# A minibinder against endoribonuclease YbeY

Our starting design is a 71-residue minibinder that rests its two helices and its tail on endoribonuclease YbeY from Arcobacter sp. FWKO B. Every structure and binding outcome we discuss is computed, not measured.

Target: MDLDNQTNFEFDYTLINKITNELTTQEIELIITDDITIRELNKEYRKIDKATDVLSFPLENMPNAPIGTVVISVDYIVAKAKEYGHSNDEEFALLYLHGLLHLLGYDHEVDNGEQRAKEKEIIEKLNLPKSLIIRNDD

Starting design: MSEELRRAVEAYRAAIDAVYSGRAGEFRLRETIAGHRIDLRLDDGPRADLVRRVWRAFRPLLFALSRRIRR

Here is the predicted structure of the unmutated complex.
Amino acid sequence: MDLDNQTNFEFDYTLINKITNELTTQEIELIITDDITIRELNKEYRKIDKATDVLSFPLENMPNAPIGTVVISVDYIVAKAKEYGHSNDEEFALLYLHGLLHLLGYDHEVDNGEQRAKEKEIIEKLNLPKSLIIRNDD
Amino acid sequence: MSEELRRAVEAYRAAIDAVYSGRAGEFRLRETIAGHRIDLRLDDGPRADLVRRVWRAFRPLLFALSRRIRR
């Protein structure tokens, strides 16, 4: 894991590491940042001038490179944790799981539920709150 | 694979090959690919640091060439 936390928030990475180990042996880059920075990335690379919770940049498979980058906004983590009564680490894990599955080729916008089914499987396997599954529908 | 992605992958592989063959100190790359300027000069150093520098030099280009950027 190539981790870059650009914020003042401290996270427990135990869940992130468990999720990664369930899904891949490949290197992942993870960037934790704020709404301002993720908005700039979304504008630059997706042409959408708007903050968001997570962005995934899948990359061509290359030697000694991560398979892609997951970028997560701490502002969304904190807001969603408060809204749904989850810990920051639980919301962080949900957004990471979602972003990692995109790096692995899942695409909920055009699939038949495969990404969502995998998210549910991992949430249950790791004994995370089932309310994360319901929240993911929203 | 697009021509620009192919050029990016080839340039990245050349840099990594220089690192792992012990020729990093001889490596210089000056390219513009998909409107992104890469000006990479490696030096002697630990391989992990050099690989990270190569990655960070290519990351903006690779983000721009990512076919399935997702939310």

The binder's first helix lies along the target's loop from Glu60 to Ala65. Its second helix faces acidic target strands at Asp2 and Glu29, then a hydrophobic patch around Tyr45 and Phe57. The tail continues toward target His102.

Each trial is compared with the reference, our best design so far. Replacements are always in the binder, and the residues they touch belong to the target.

## The second helix and the tail

We begin with Arg59His/Ser66Thr. Arg59 forms a salt bridge with target Glu29, and Ser66 hydrogen-bonds to the backbone of Pro58. The variant underperforms badly in silico, and no reliable bound arrangement emerges. A shorter, mostly neutral histidine may fail to hold the glutamate, but we cannot separate the replacements.

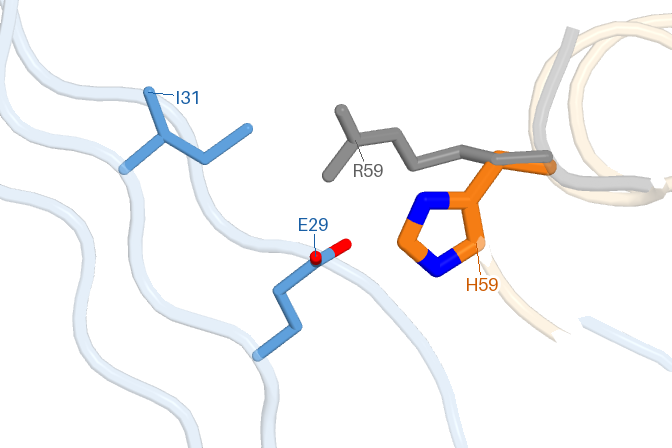
Arg59His, laid onto the earlier pose near target Glu29 and Ile31, with the old side chain gray, the new one orange and target residues blue. These views use one predicted model apiece and draw its polar contacts as dashes; only those that persist from model to model count as bonds in the text.

Next comes Arg68Lys/Arg70Gln. Arg68 hydrogen-bonds to the backbone of target Gly105, while Arg70 pairs with Asp107, touches His102 and bonds backbone to backbone with Ser56. Predicted binding is about level, so the reference stays. Gln70 keeps the backbone bond and hydrogen-bonds to His102 and Asp107, while Lys68 takes over the salt bridge, perhaps compensating.

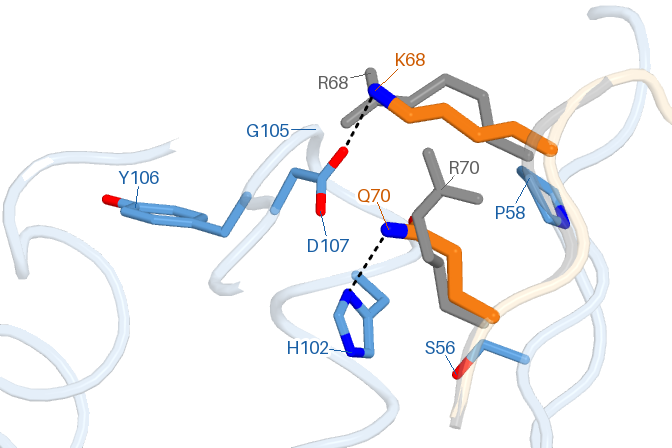
Arg68Lys/Arg70Gln near target Ser56, His102, Gly105 and Asp107.

Ile69Pro changes a tail residue nestled against target Tyr45, Arg46 and Phe57. This is a better predicted binder and becomes the reference. Proline touches the same residues, so its advantage may come from a ring that restrains the tail.

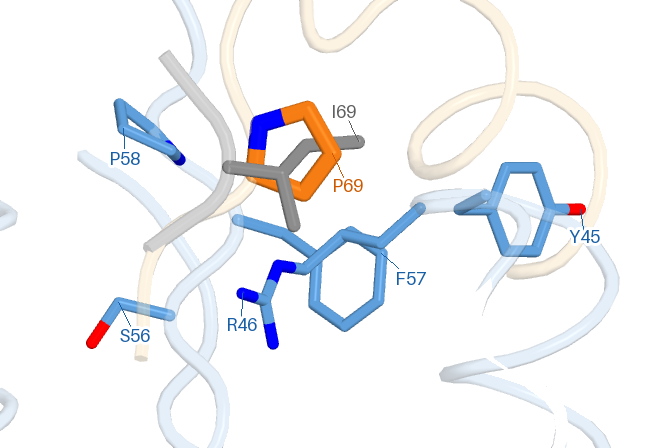
Ile69Pro beside target Tyr45, Arg46 and Phe57.

Phe63Tyr adds a hydroxyl to the ring sitting among target Leu41, Tyr45, Phe57 and Thr69. In silico, it falls far below the reference. The tyrosine hydrogen-bonds to Glu29 and Thr69 but loses Leu41. Those bonds probably cannot repay the cost of burying a polar group.

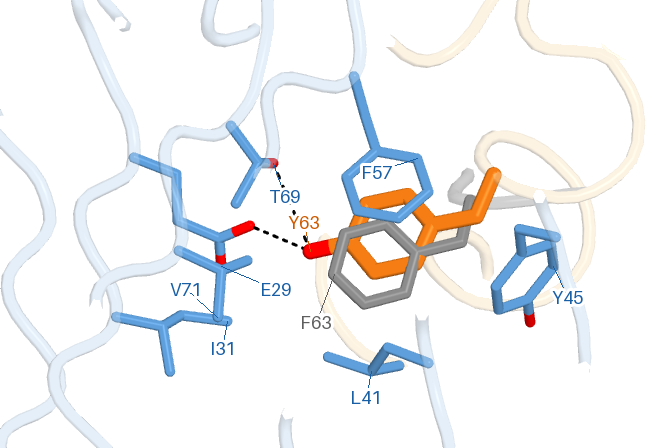
Phe63Tyr among target Glu29, Leu41, Tyr45, Phe57 and Thr69.

Now take Arg59Ser/Leu62Met. In the current reference, Arg59 bridges target Asp4 and Glu29 and leans on Ile31, while Leu62 touches target Leu59. The result is a much poorer predicted binder. The methionine also reaches target Met62, but serine offers only a hydrogen bond to Glu29. Lost charge pairing is a plausible cause, though untested alone.

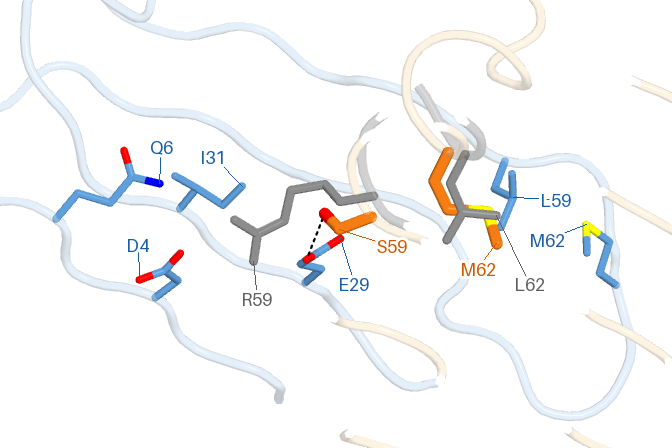
Arg59Ser/Leu62Met near target Asp4, Glu29, Leu59 and Met62.

## The target loop and neighboring strands

Tyr12Ile/Leu65Ala alters two residues that touch target Met62; Tyr12 also hydrogen-bonds to the backbone of Pro63 and Asn64. The pair underperforms by a wide margin in silico. Neither smaller side chain keeps a lasting contact, and either loss could loosen the hold on this loop.

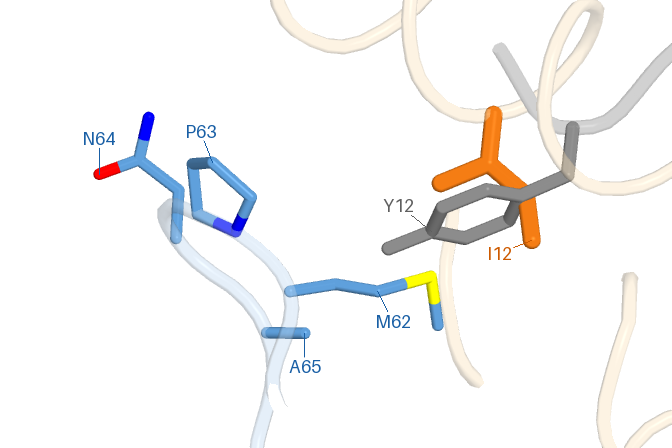
Tyr12Ile beside target Met62, Pro63 and Asn64.

With Ile16Val/Tyr20Phe, we trim two first-helix residues resting on target Asn64. We get a far poorer predicted binder. Both still touch Asn64, so their own contacts explain little, although Tyr12 loses its bond to the Pro63 backbone.

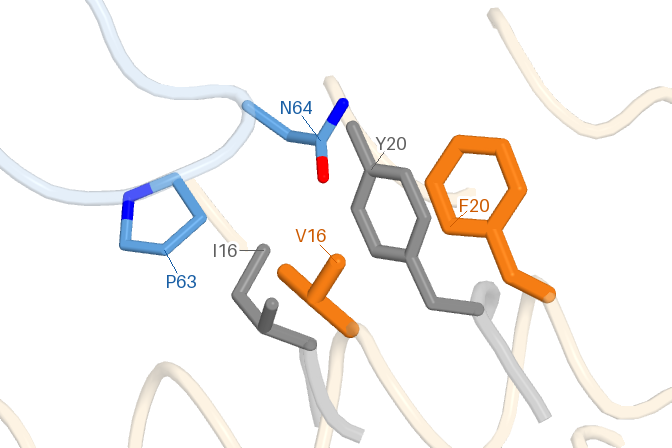
Ile16Val/Tyr20Phe beside target Pro63 and Asn64.

Arg56Gly removes a second-helix side chain that pairs with target Asp2, bonds to the Leu3 backbone and lies against Asp4. This design heavily underperforms in silico. Glycine keeps none of those contacts, which likely explains the drop, and it may also weaken the helix.

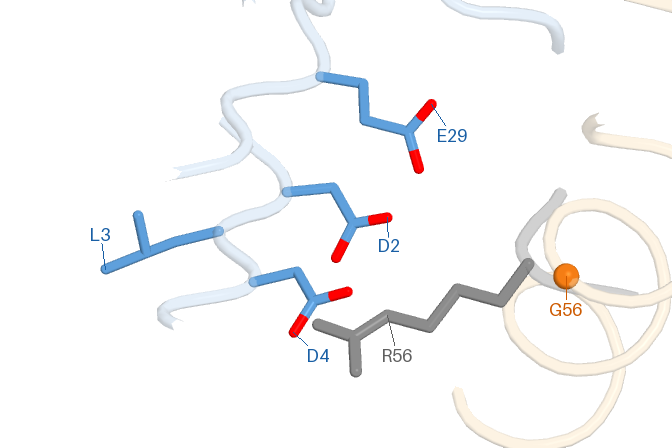
Arg56Gly facing target Asp2, Leu3 and Asp4.

Leu65Glu puts a charge where leucine meets target Met62. It is a much poorer predicted binder. The glutamate touches target Leu59 and Met62, hydrophobic neighbors that presumably suit a carboxylate badly.

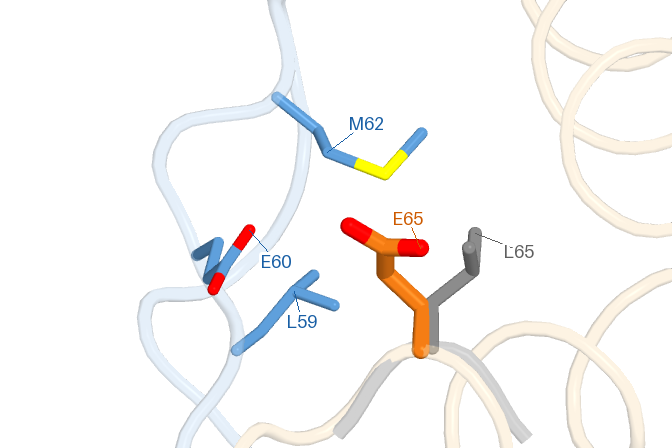
Leu65Glu near target Leu59, Glu60 and Met62.

## The acidic strands and surrounding contacts

Arg59Lys/Arg70Asn changes the arginine at target Asp4, Glu29 and Ile31, along with the one at Ser56, His102 and Asp107. The variant underperforms the reference in silico. Lysine keeps only the Glu29 salt bridge, suggesting that charge alone may not substitute for arginine's broad tip. Asparagine holds Ser56 and His102 but gives up Asp107, so either replacement could contribute.

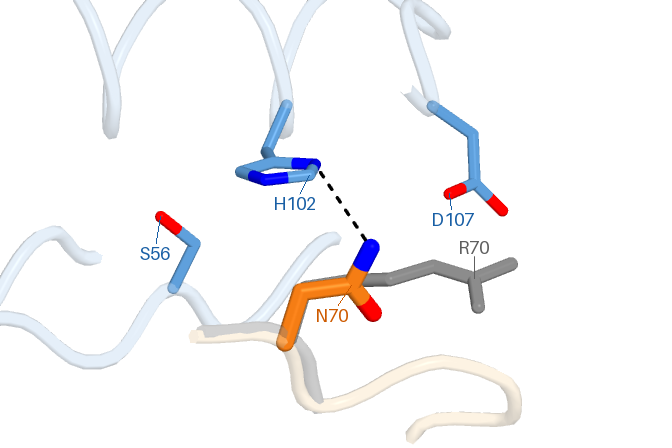
Arg70Asn near target Ser56, His102 and Asp107.

Ile16Tyr enlarges a side chain that rests on target Asn64. The outcome is a far poorer predicted binder. Tyrosine also reaches Ala65, but binder Tyr12 and Trp55 lose their hydrogen bonds to the loop's backbone. The larger ring may crowd them out of position.

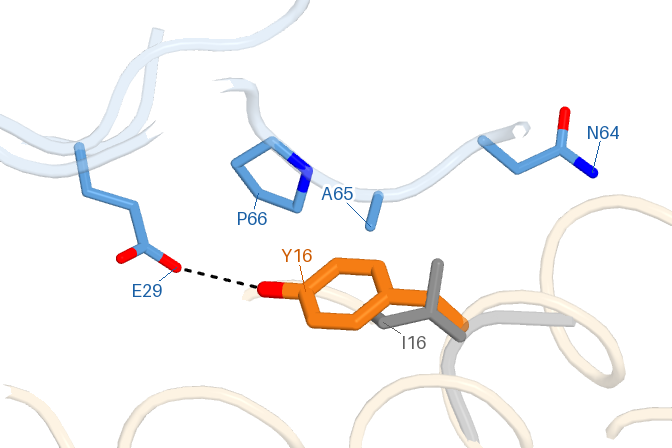
Ile16Tyr near target Asn64, Ala65 and Pro66, with the old binder laid onto the new pose.

Pro69Leu revisits the tail's contact with target Tyr45, Arg46 and Phe57. It underperforms severely in silico. Leucine keeps those neighbors and adds Leu55, yet like the original isoleucine it trails proline. Backbone restraint seems to matter more here than hydrophobic bulk.

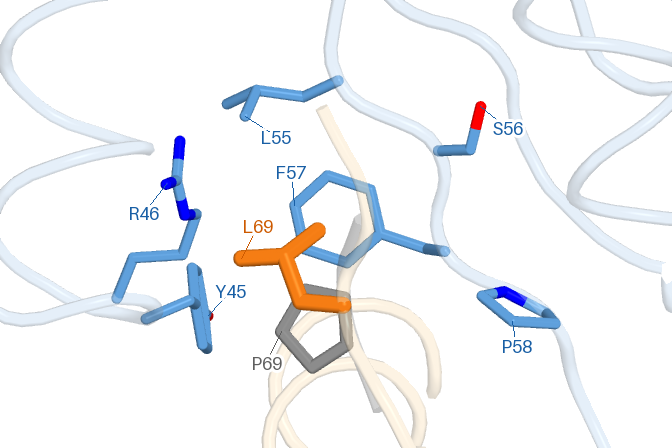
Pro69Leu among target Tyr45, Arg46, Leu55 and Phe57.

Consider Ile38Val/Trp55Arg. Ile38, in a binder strand, has no persistent target contact. Trp55 lies against target Asp2, Glu27 and Asn64 through Pro66, bonding to the Asn64 backbone. The variant outperforms the reference in silico, and we carry both replacements forward. Arg55 keeps the backbone bond and forms salt bridges with Asp2 and Glu27. Val38 stays clear of the target, so arginine is the likelier contributor, though it is not tested alone.

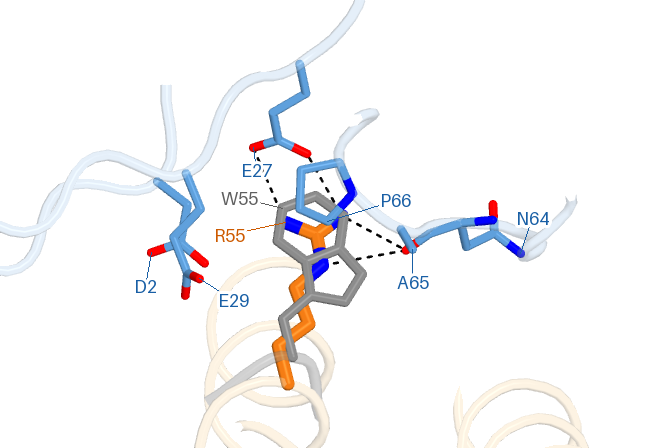
Trp55Arg near target Asp2, Glu27, Asn64 and Pro66.

Arg55Glu reverses the charge just paired with target Asp2 and Glu27. This makes a much poorer predicted binder. Glutamate sits close to Asp2, Glu27 and Glu29, the binder shifts, and Tyr12 loses its loop hydrogen bonds. Repulsion between like charges is the natural reading.

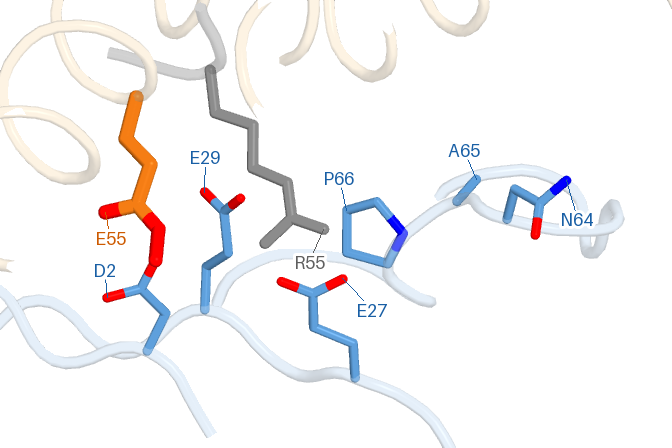
Arg55Glu facing target Asp2, Glu27 and Glu29.

## The tail and the helical face

Arg70Asn now comes alone, at the position touching target Ser56, His102 and Asp107. It roughly matches the reference in silico and is not kept. Asparagine retains the backbone bond and hydrogen-bonds to His102, so the Asp107 salt bridge looks dispensable. That points to Lys59 as the earlier pair's liability, although the reference has since changed.

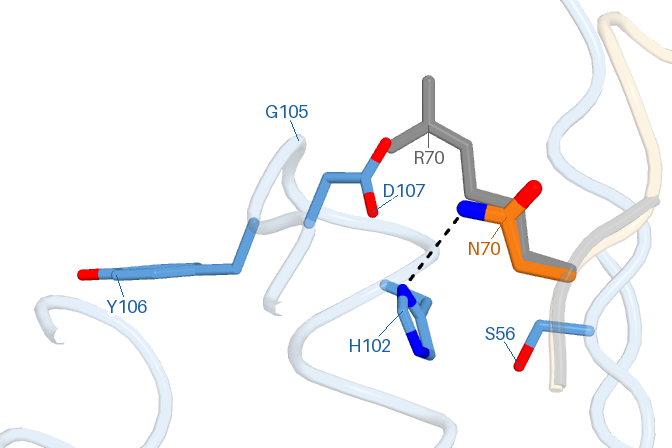
Arg70Asn beside target Ser56, His102 and Asp107.

Tyr12Arg/Arg56Phe changes both the tyrosine holding target Met62 through Asn64 and the arginine holding Asp2 through Asp4. The design is a far poorer predicted binder, with no dependable placement on the target. Phenylalanine cannot pair with aspartate, and arginine may fit the loop badly, but their effects are entangled.

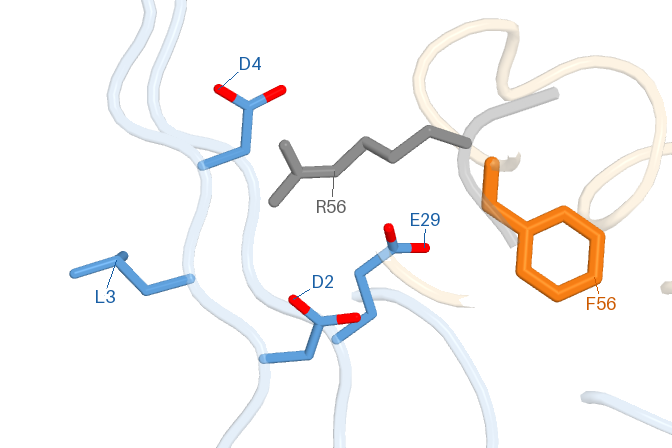
Arg56Phe near target Asp2, Leu3 and Asp4.

Arg56Thr changes only the arginine at target Asp2, Leu3 and Asp4. In silico it underperforms by a large margin. Threonine, like glycine, makes no stable contact, suggesting that this position needs reach and positive charge.

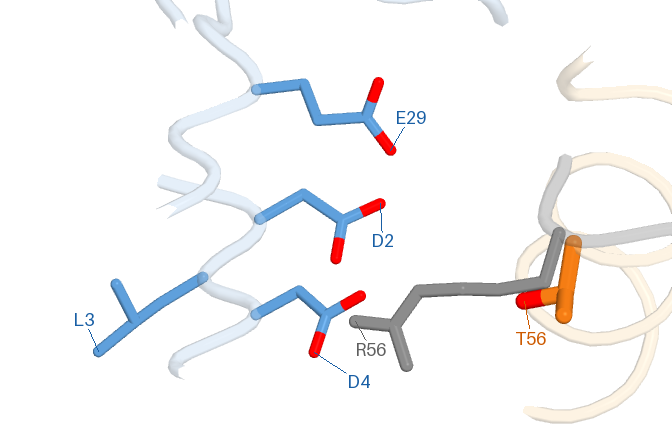
Arg56Thr facing target Asp2, Leu3 and Asp4.

Leu62Phe puts a ring where the binder's leucine touches target Leu59. The variant outperforms the reference in silico, and we keep it. Phenylalanine spans target Leu59, Met62 and Ala65, probably filling this hydrophobic surface more fully. Elsewhere, binder His36 gains a hydrogen bond to Glu44, while Arg55 loses its Asp2 salt bridge.

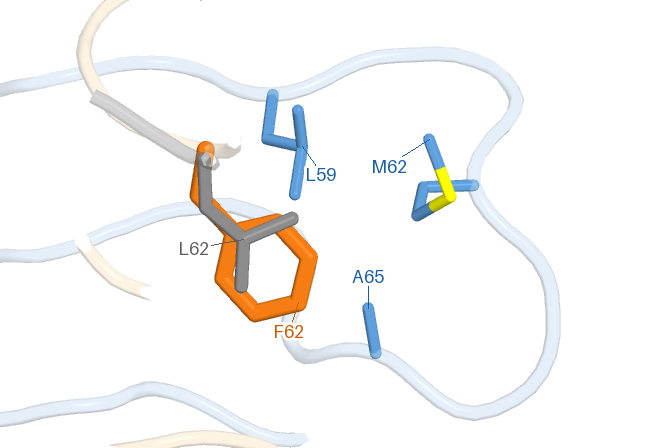
Leu62Phe against target Leu59, Met62 and Ala65.

## What the target asks of a binder

The best design overall carries Ile38Val/Trp55Arg/Leu62Phe/Ile69Pro. It is a far better predicted binder than the start, with a confidently modelled interface.

Final design: MSEELRRAVEAYRAAIDAVYSGRAGEFRLRETIAGHRVDLRLDDGPRADLVRRVRRAFRPLFFALSRRPRR

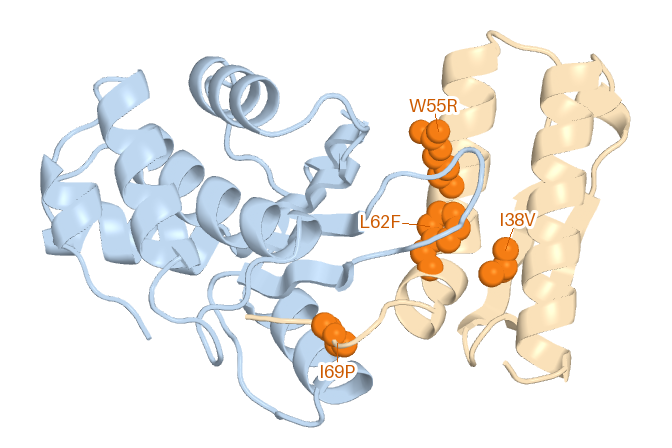
The final complex, with the target pale blue, the binder pale orange and side chains that differ from the start as orange spheres.

The predictions favor arginines at binder positions 55, 56 and 59, facing the target's acidic Asp2, Asp4, Glu27 and Glu29. They favor phenylalanine at 62 against the target loop, phenylalanine at 63 in the patch around Tyr45 and Phe57, and proline at 69 beside it. Along the loop, they support keeping Tyr12 for its backbone hydrogen bonds, a medium-sized hydrophobic residue at 16 and leucine at 65, though the evidence for Tyr12 comes only from paired replacements. Position 70, which bonds through its backbone, tolerates a neutral polar side chain.

What the predictions disfavor is negative charge at 55 or 65, a short side chain at 56, a hydroxyl on the ring at 63, and extra bulk at 16 or 69.